Mutating a helical minibinder against an Acinetobacter universal stress protein

The target is a universal stress protein from Acinetobacter, or possibly one domain of it: MAYQNILVPVDGSETSLSVVKHAVEFAKAFNSKITVVQVMTLDPYIASEYLAHGQSNMLIERAREFIQSNINVAKDQFAAEGVHVETRLLEGENIAHTLNQAVQDLKIDLVILSSHGRTGLKKIIMGSVAQSLLTELQIPVLVIK

The starting design is a minibinder of 78 residues: SEEEEIRKDYEEILEKLKEALEKAKKRYEEEGDKEEVELVDLMLEYVEKLKERLNEETVKYVELYANFLEILYDIIEQ

Backbone model:
């Protein structure tokens, strides 16, 4: 009801200034916490390589570093608008399920998304992910166009 | 069928990624960047294993594979 905990998922494309500005408006109006996340899915092949080598796979570590850079860029965008945010890299088997788990763990009461996917591979595949998110999430979702 | 269309889209995605990786490998070899060449070779090996396993299971996990493949693609295109 009071939008106290807001989740902002990013997907590695340039974060829309509109998404940042809307989330900032909510945070200032409701005194909200904002958490910026990006999900990395772990397919069975990569997961088994991780277990077999005991710690890390070079592919997984480079993906983690890249995602950390993405969410740090997003954090800086919020800071430029005067809002400090928390950041998290999320790992899971399914994007929508992983985000729903984060919603529960962080007691999120609003998710703010960009409706603009990006080009290339993202365009072919990520449309269905957006639909899955709207089906899986049981709390208010704000989609910024 | 819908499953066959998804499989064809996935095959196309894997082929495009392979082409991007091969270009990146040539660039890194010319630059003498041995660590990046090793990374690209691991990515190429991963792509080949997915192509070999392309089946009903792969279609079921398209979202899972697509997310990670997209991250790899973005890393290479940086």
């Amino acid at each position: 009801m009071a939008y106290q905990n807001i989740l902002v998922p990013v997907d590695g494309s340039e974060t829309s200034l509109s998404v940042v500005k809307h989330a900032v408006e909510f945070a200032k109006a409701f005194n909200s916490k904002i958490t910026v996340v990006q999900v990395m899915t772990l397919d069975p092949y990569i997961a088994s390589e991780y277990l077999a080598h005991g710690q890390s796979n070079m592919l997984i570590e480079r993906a983690r570093e890249f995602i950390q850079s993405n969410i740090n860029v997003a954090k800086d965008q919020f800071a430029a608008e005067g809002v400090h945010v928390e950041t998290r890299l999320l790992e899971g088997e399914n994007i929508a399920h992983t985000l729903n788990q984060a919603v529960q763990d962080l007691k999120i009461d609003l998710v703010i998304l960009s409706s603009h996917g990006r080009t290339g591979l993202k365009k072919i595949i990520m449309g269905s992910v957006a639909q899955s998110l709207l089906t899986e999430l049981q709390i208010p979702v704000l989609v910024i166009k | 069928s819908e499953e066959e269309e998804i499989r064809k889209d996935y095959e196309e995605i894997l082929e495009k990624l392979k082409e991007a990786l091969e270009k990146a490998k040539k660039r890194y070899e010319e630059e003498g960047d041995k660590e990046e060449v090793e990374l690209v070779d691991l990515m190429l090996e991963y792509v080949e294993k997915l192509k070999e396993r392309l089946n009903e299971e792969t279609v079921k996990y398209v979202e899972l594979y697509a997310n990670f493949l997209e991250i790899l693609y973005d890393i290479i295109e940086q």

The site combines a nonpolar surface, including target M40, I46, L59, A63 and F66, with a strand at V39 to T41 and a helical patch at L121 to S128. Target D43, R62 and K122 supply charges. The binder meets it mainly through its second and third helices. All structures and outcomes here are computed, and none is confirmed by experiment. Each round mutates the working design, the best binder so far, and is judged against it.

Round 1 makes L64I/D74N/Q78M, and with these included the binder is predicted to track the working design closely. In the third helix, I64 keeps the backbone hydrogen bond to target T41 but leaves L42 and P44. Binder N74 trades a salt bridge with target K122 for a hydrogen bond to the G12 backbone, and the terminal residue still lies against target F66. None is kept.

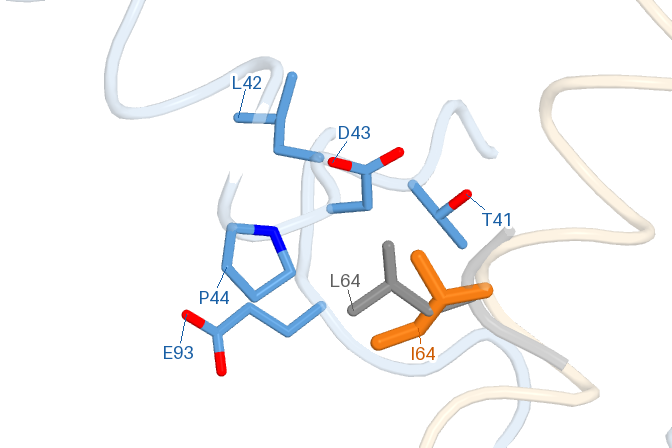
L64I beside target T41, D43 and E93, with the old side chain gray, the new one orange and the target blue. Throughout, dashed lines are the polar contacts of just the one model drawn; the discussion ignores those that don't recur across predictions.

Introducing L39M in round 2 leaves predicted affinity about the same. This second-helix leucine touches target M58, L59 and R62, whereas methionine retains only R62. A new contact between binder L42 and target Q55 may compensate. Leucine stays.

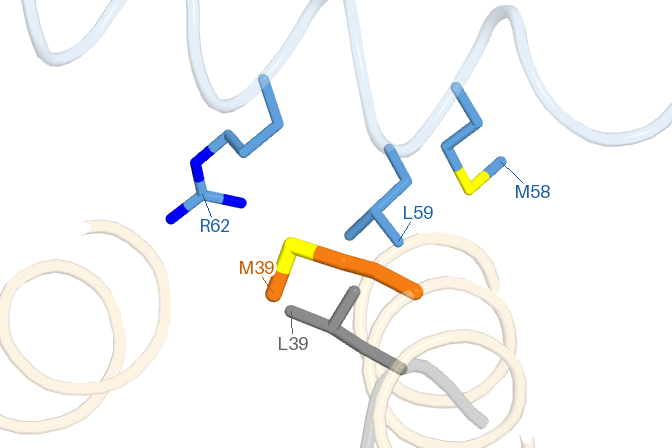
L39M with target M58, L59 and R62.

In round 3, F68Q/Y73F seems to hurt predicted binding. Binder F68, in the third helix, nestles among target M40, I46, L59 and A63. Glutamine keeps only I46 and bonds to the target T41 backbone, while binder L64 and N67 each lose a hydrogen bond to that strand. Either ring at 73 meets target L121, so position 68 is the likelier cause. Both are dropped.

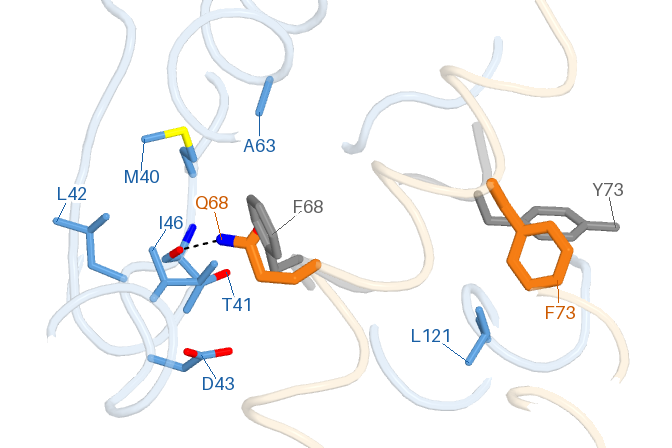
F68Q/Y73F with target M40, T41, I46, A63 and L121.

Round 4 brings L50H/L64Q, which makes the modelled binder hold the target better. In the second helix, L50 has no consistent partner, but histidine hydrogen-bonds to target D43. Binder Q64 keeps the backbone bond to target T41 and shifts its packing to N94. Polar side chains plausibly suit these polar loop residues, though the two effects cannot be separated. Both enter the working design.

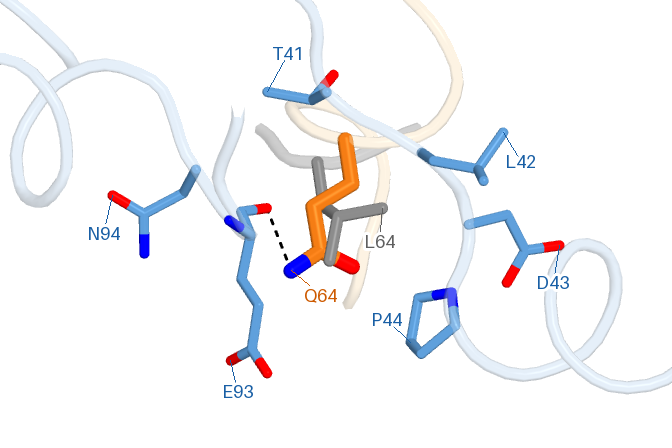
L64Q with target T41, D43, E93 and N94.

Under D9A/K49Y/E70Q, in round 5, predicted affinity goes up. Binder Y49 gives up the lysine's salt bridge with target E49 and rests against the aromatic Y45. Binder Q70 settles against target K122, which the glutamate only grazes, while A9 in the first helix draws back from target I124. Binder Y46 and F68 also gain contact with target Y45 and I46, respectively. Better packing may outweigh the lost charge pair, and all three mutations are carried forward.

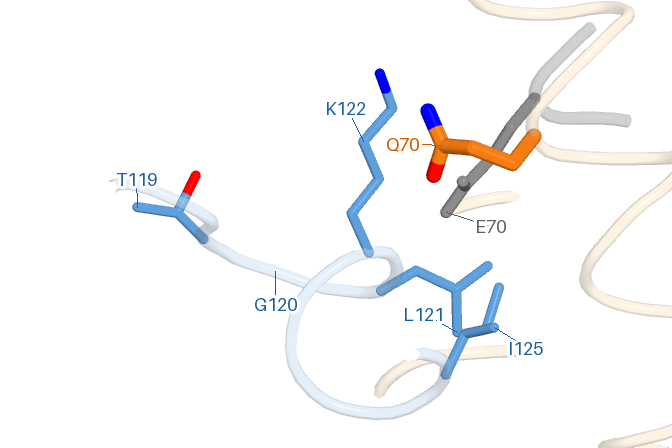
E70Q with target L121, K122 and I125.

With L39F included in round 6, the binder is expected to perform much like the working design. The ring covers the same target M58, L59 and R62 as leucine, suggesting room for bulk but little reward for it. It is not adopted.

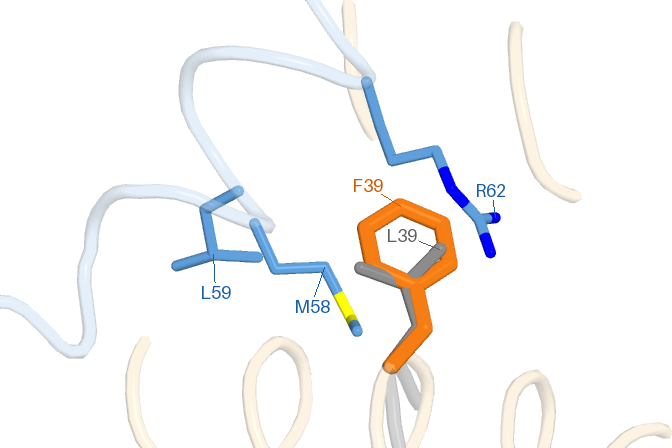
L39F with target M58, L59 and R62.

Introducing E5L/F68Y in round 7 lowers predicted affinity. Binder position 5, in the first helix, loses only a glancing contact with target I124. Tyrosine retains the phenylalanine's packing and adds hydrogen bonds to target T41 and the L59 backbone, so the contacts do not explain the decline. Burying a hydroxyl among nonpolar groups may carry a cost. Neither mutation is kept.

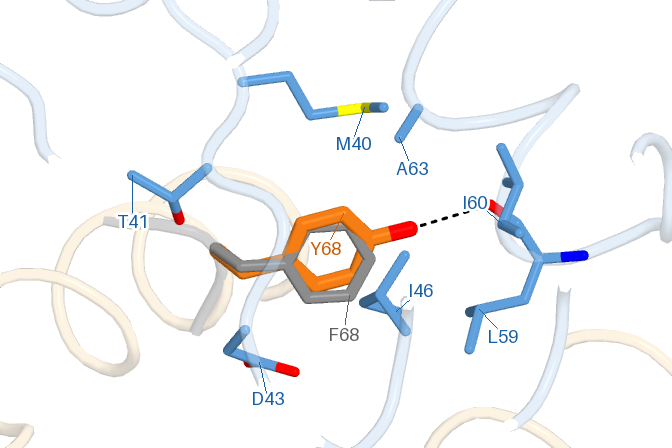
F68Y with target M40, T41, I46, L59 and A63.

In round 8, F68R appears to hurt predicted binding severely. The phenylalanine lies among target M40, I46, L59 and A63, but the arginine variant cannot be placed reliably, so its contacts are unknown. A charge is probably costly to strip of water in this hydrophobic pocket. The mutation is discarded.

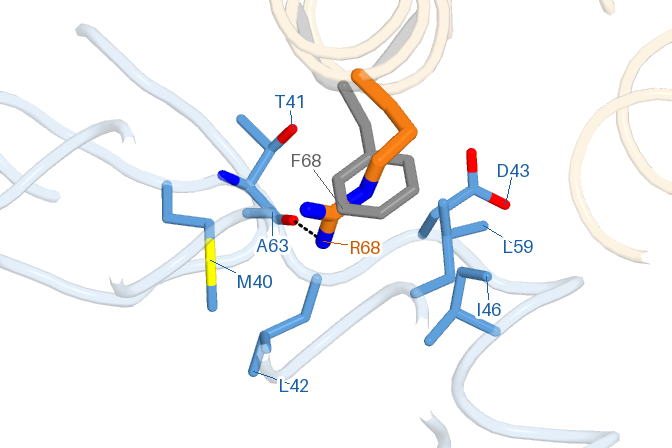
F68R with target M40, I46, L59 and A63.

Round 9 tries E35I/Q64N/Y65H, which makes the design a weaker binder in the prediction. Binder position 35 only brushes target M58 either way, and H65 meets target D43 and P44 as tyrosine does. Binder N64 hydrogen-bonds to target T41 and N94, where Q64 makes only faint contact in this comparison. These contacts offer no clear reason for the loss, and the working design stands.

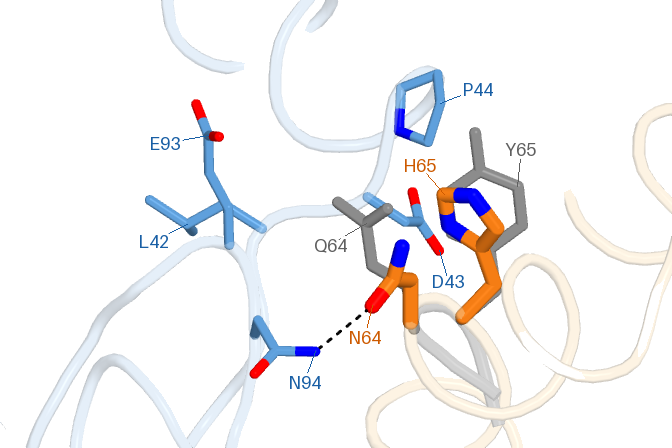
Q64N/Y65H with target D43, P44, E93 and N94.

Under L42N, in round 10, computed affinity holds steady. This second-helix position moves its contact from target M58 to L59, which also gains binder Y46 and loses binder L39. The surrounding packing seems able to adjust to a polar residue. Leucine is retained.

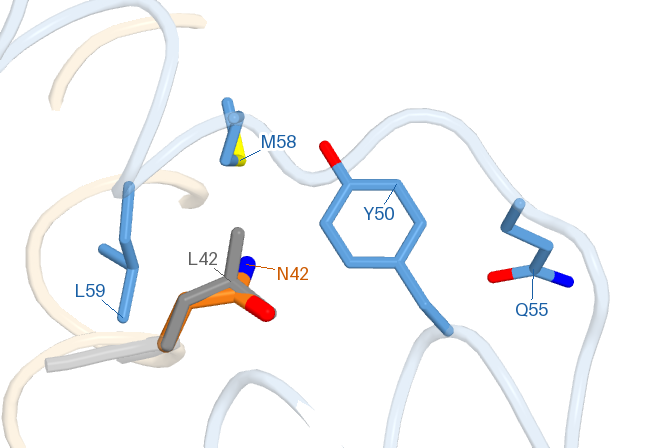
L42N with target Q55, M58 and L59.

Round 11 makes Y46M/Y65R/Q78A, and as long as these are included the binder is predicted to underperform the working design. Binder M46 lacks the tyrosine's hydrogen bond to target D43 and its contact with I46. Binder R65 scarcely reaches target D43 and P44, where Y65 rests, and A78 all but leaves target F66. Any of these losses could contribute, and the set is dropped.

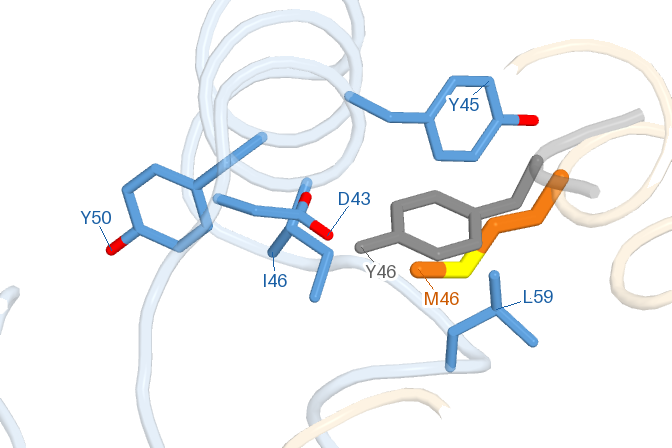
Y46M with target D43, Y45 and I46.

Introducing E63I in round 12 raises predicted affinity. The third-helix glutamate hydrogen-bonds to target S128, whereas isoleucine packs against both I125 and S128. Next door, binder Q64 gains a hydrogen bond to the target I95 backbone. A compact nonpolar group apparently fits this partly hydrophobic patch better than a carboxylate. I63 joins the working design.

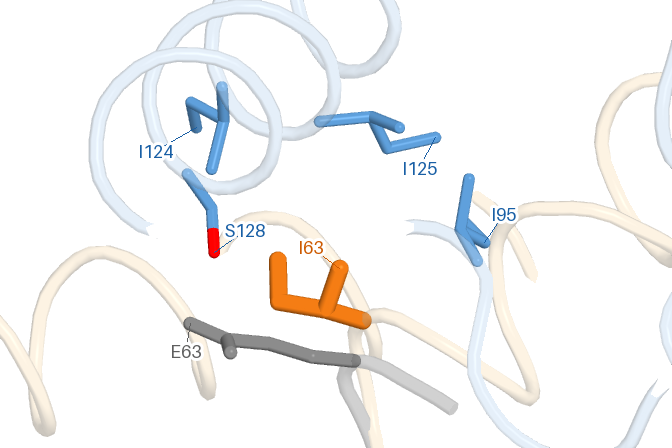
E63I with target I95, I125 and S128.

In round 13, L42F/F68V/D74E seems to do great harm to modelled binding. Valine hardly reaches the pocket that F68 fills, and binder F42 loses the leucine's close fit against target M58 and L59. Binder E74 preserves the salt bridge to target K122, but hydrogen bonds from binder Q64 and N67 to target I95 and T41 disappear. An underfilled pocket is a plausible cause, though not isolated here. None is kept.

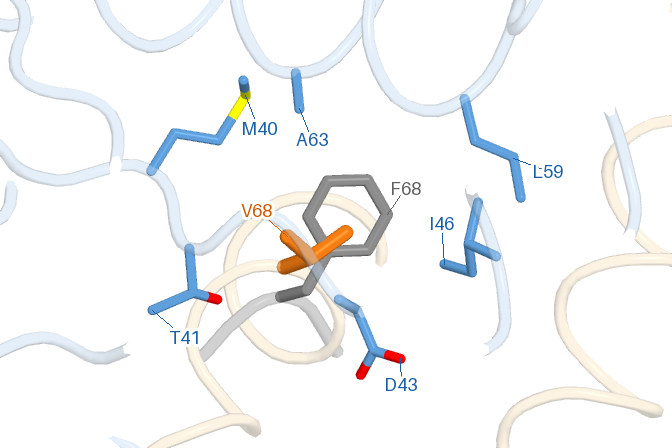
F68V with target M40, I46, L59 and A63.

Round 14 tests F68M, which is predicted to make the design bind better. Methionine keeps target M40, I46 and A63 and gives up L59, so added contacts do not account for the gain. Its long, flexible, nonpolar chain may fit the pocket more comfortably than a rigid ring. M68 is carried forward.

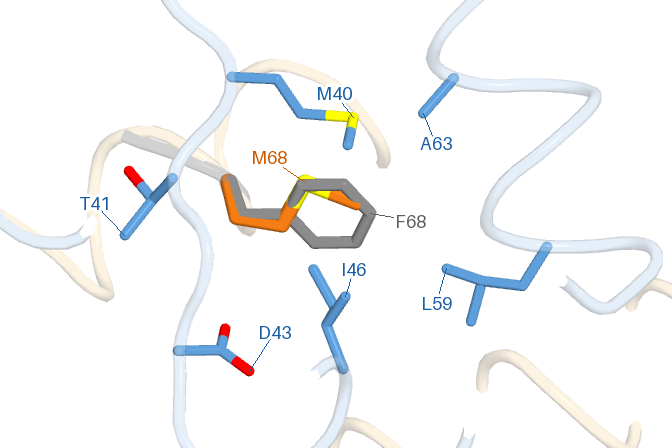
F68M with target M40, I46, L59 and A63.

Under I75L, in round 15, expected affinity is essentially unchanged. Both isomers lie against target R62 and F66 near the end of the third helix, which may be why they are interchangeable, although binder M68 and I71 lose touch with target A63. Isoleucine stays.

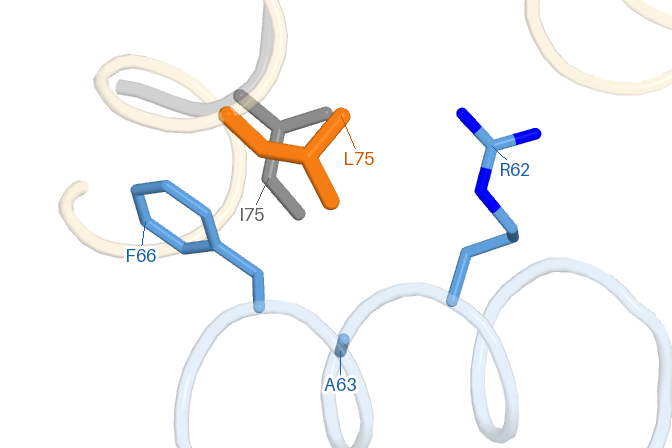
I75L with target R62, A63 and F66.

With E5T/I63F included in round 16, the binder is predicted to fall short of the working design. Binder F63 keeps the contact with target S128 and adds I124, while T5 loses a marginal touch on I124. The contacts leave the result unexplained: the ring may be too bulky, or losing binder E5 may matter. Neither mutation is kept.

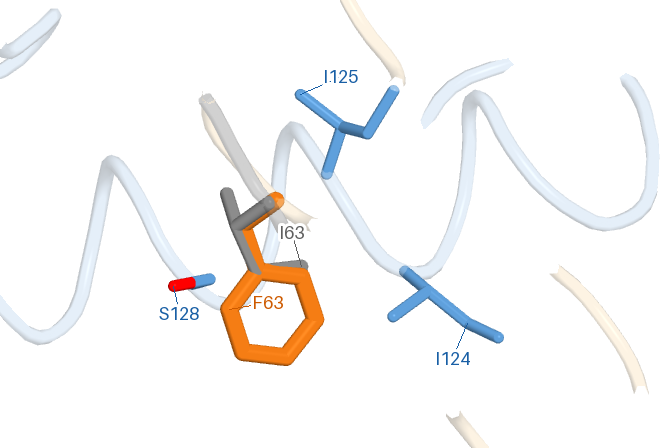
I63F with target I124, I125 and S128.

The best design is that of round 14, carrying D9A/K49Y/L50H/E63I/L64Q/F68M/E70Q. Its interface is confidently modelled, and it is predicted to bind far better than the starting design: SEEEEIRKAYEEILEKLKEALEKAKKRYEEEGDKEEVELVDLMLEYVEYHKERLNEETVKYVIQYANMLQILYDIIEQ

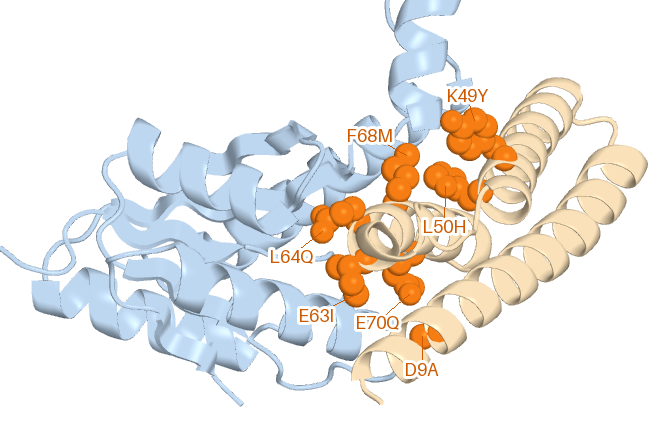
The final complex, with the target pale blue, the binder pale orange and the side chains that differ from the start as orange spheres.

For this target, the predictions favor a sizeable nonpolar side chain at binder position 68, facing target M40, I46 and A63. Methionine does best, followed by phenylalanine. They argue strongly against arginine there, and designs with glutamine, tyrosine or valine also lose ground, though each carries other mutations. At binder 63, beside target S128, they favor isoleucine over glutamate and give no support to a larger ring.

Around target D43, P44 and Y45, the favored arrangement is a set of rings: binder Y46 and H50 for hydrogen bonds to the aspartate, and Y49 and Y65 for packing. Glutamines at binder 64 and 70 meet target N94 and K122. These preferences rest on combined mutations, as does the caution against replacing binder Y46 and Y65. Binder N67, never varied, hydrogen-bonds to the target strand, while binder E36 and D74 pair with target R62 and K122. Binder positions 39, 42 and 75 cover target M58, L59, R62 and F66 and accept some substitution without predicted gain, so their original aliphatic side chains suffice.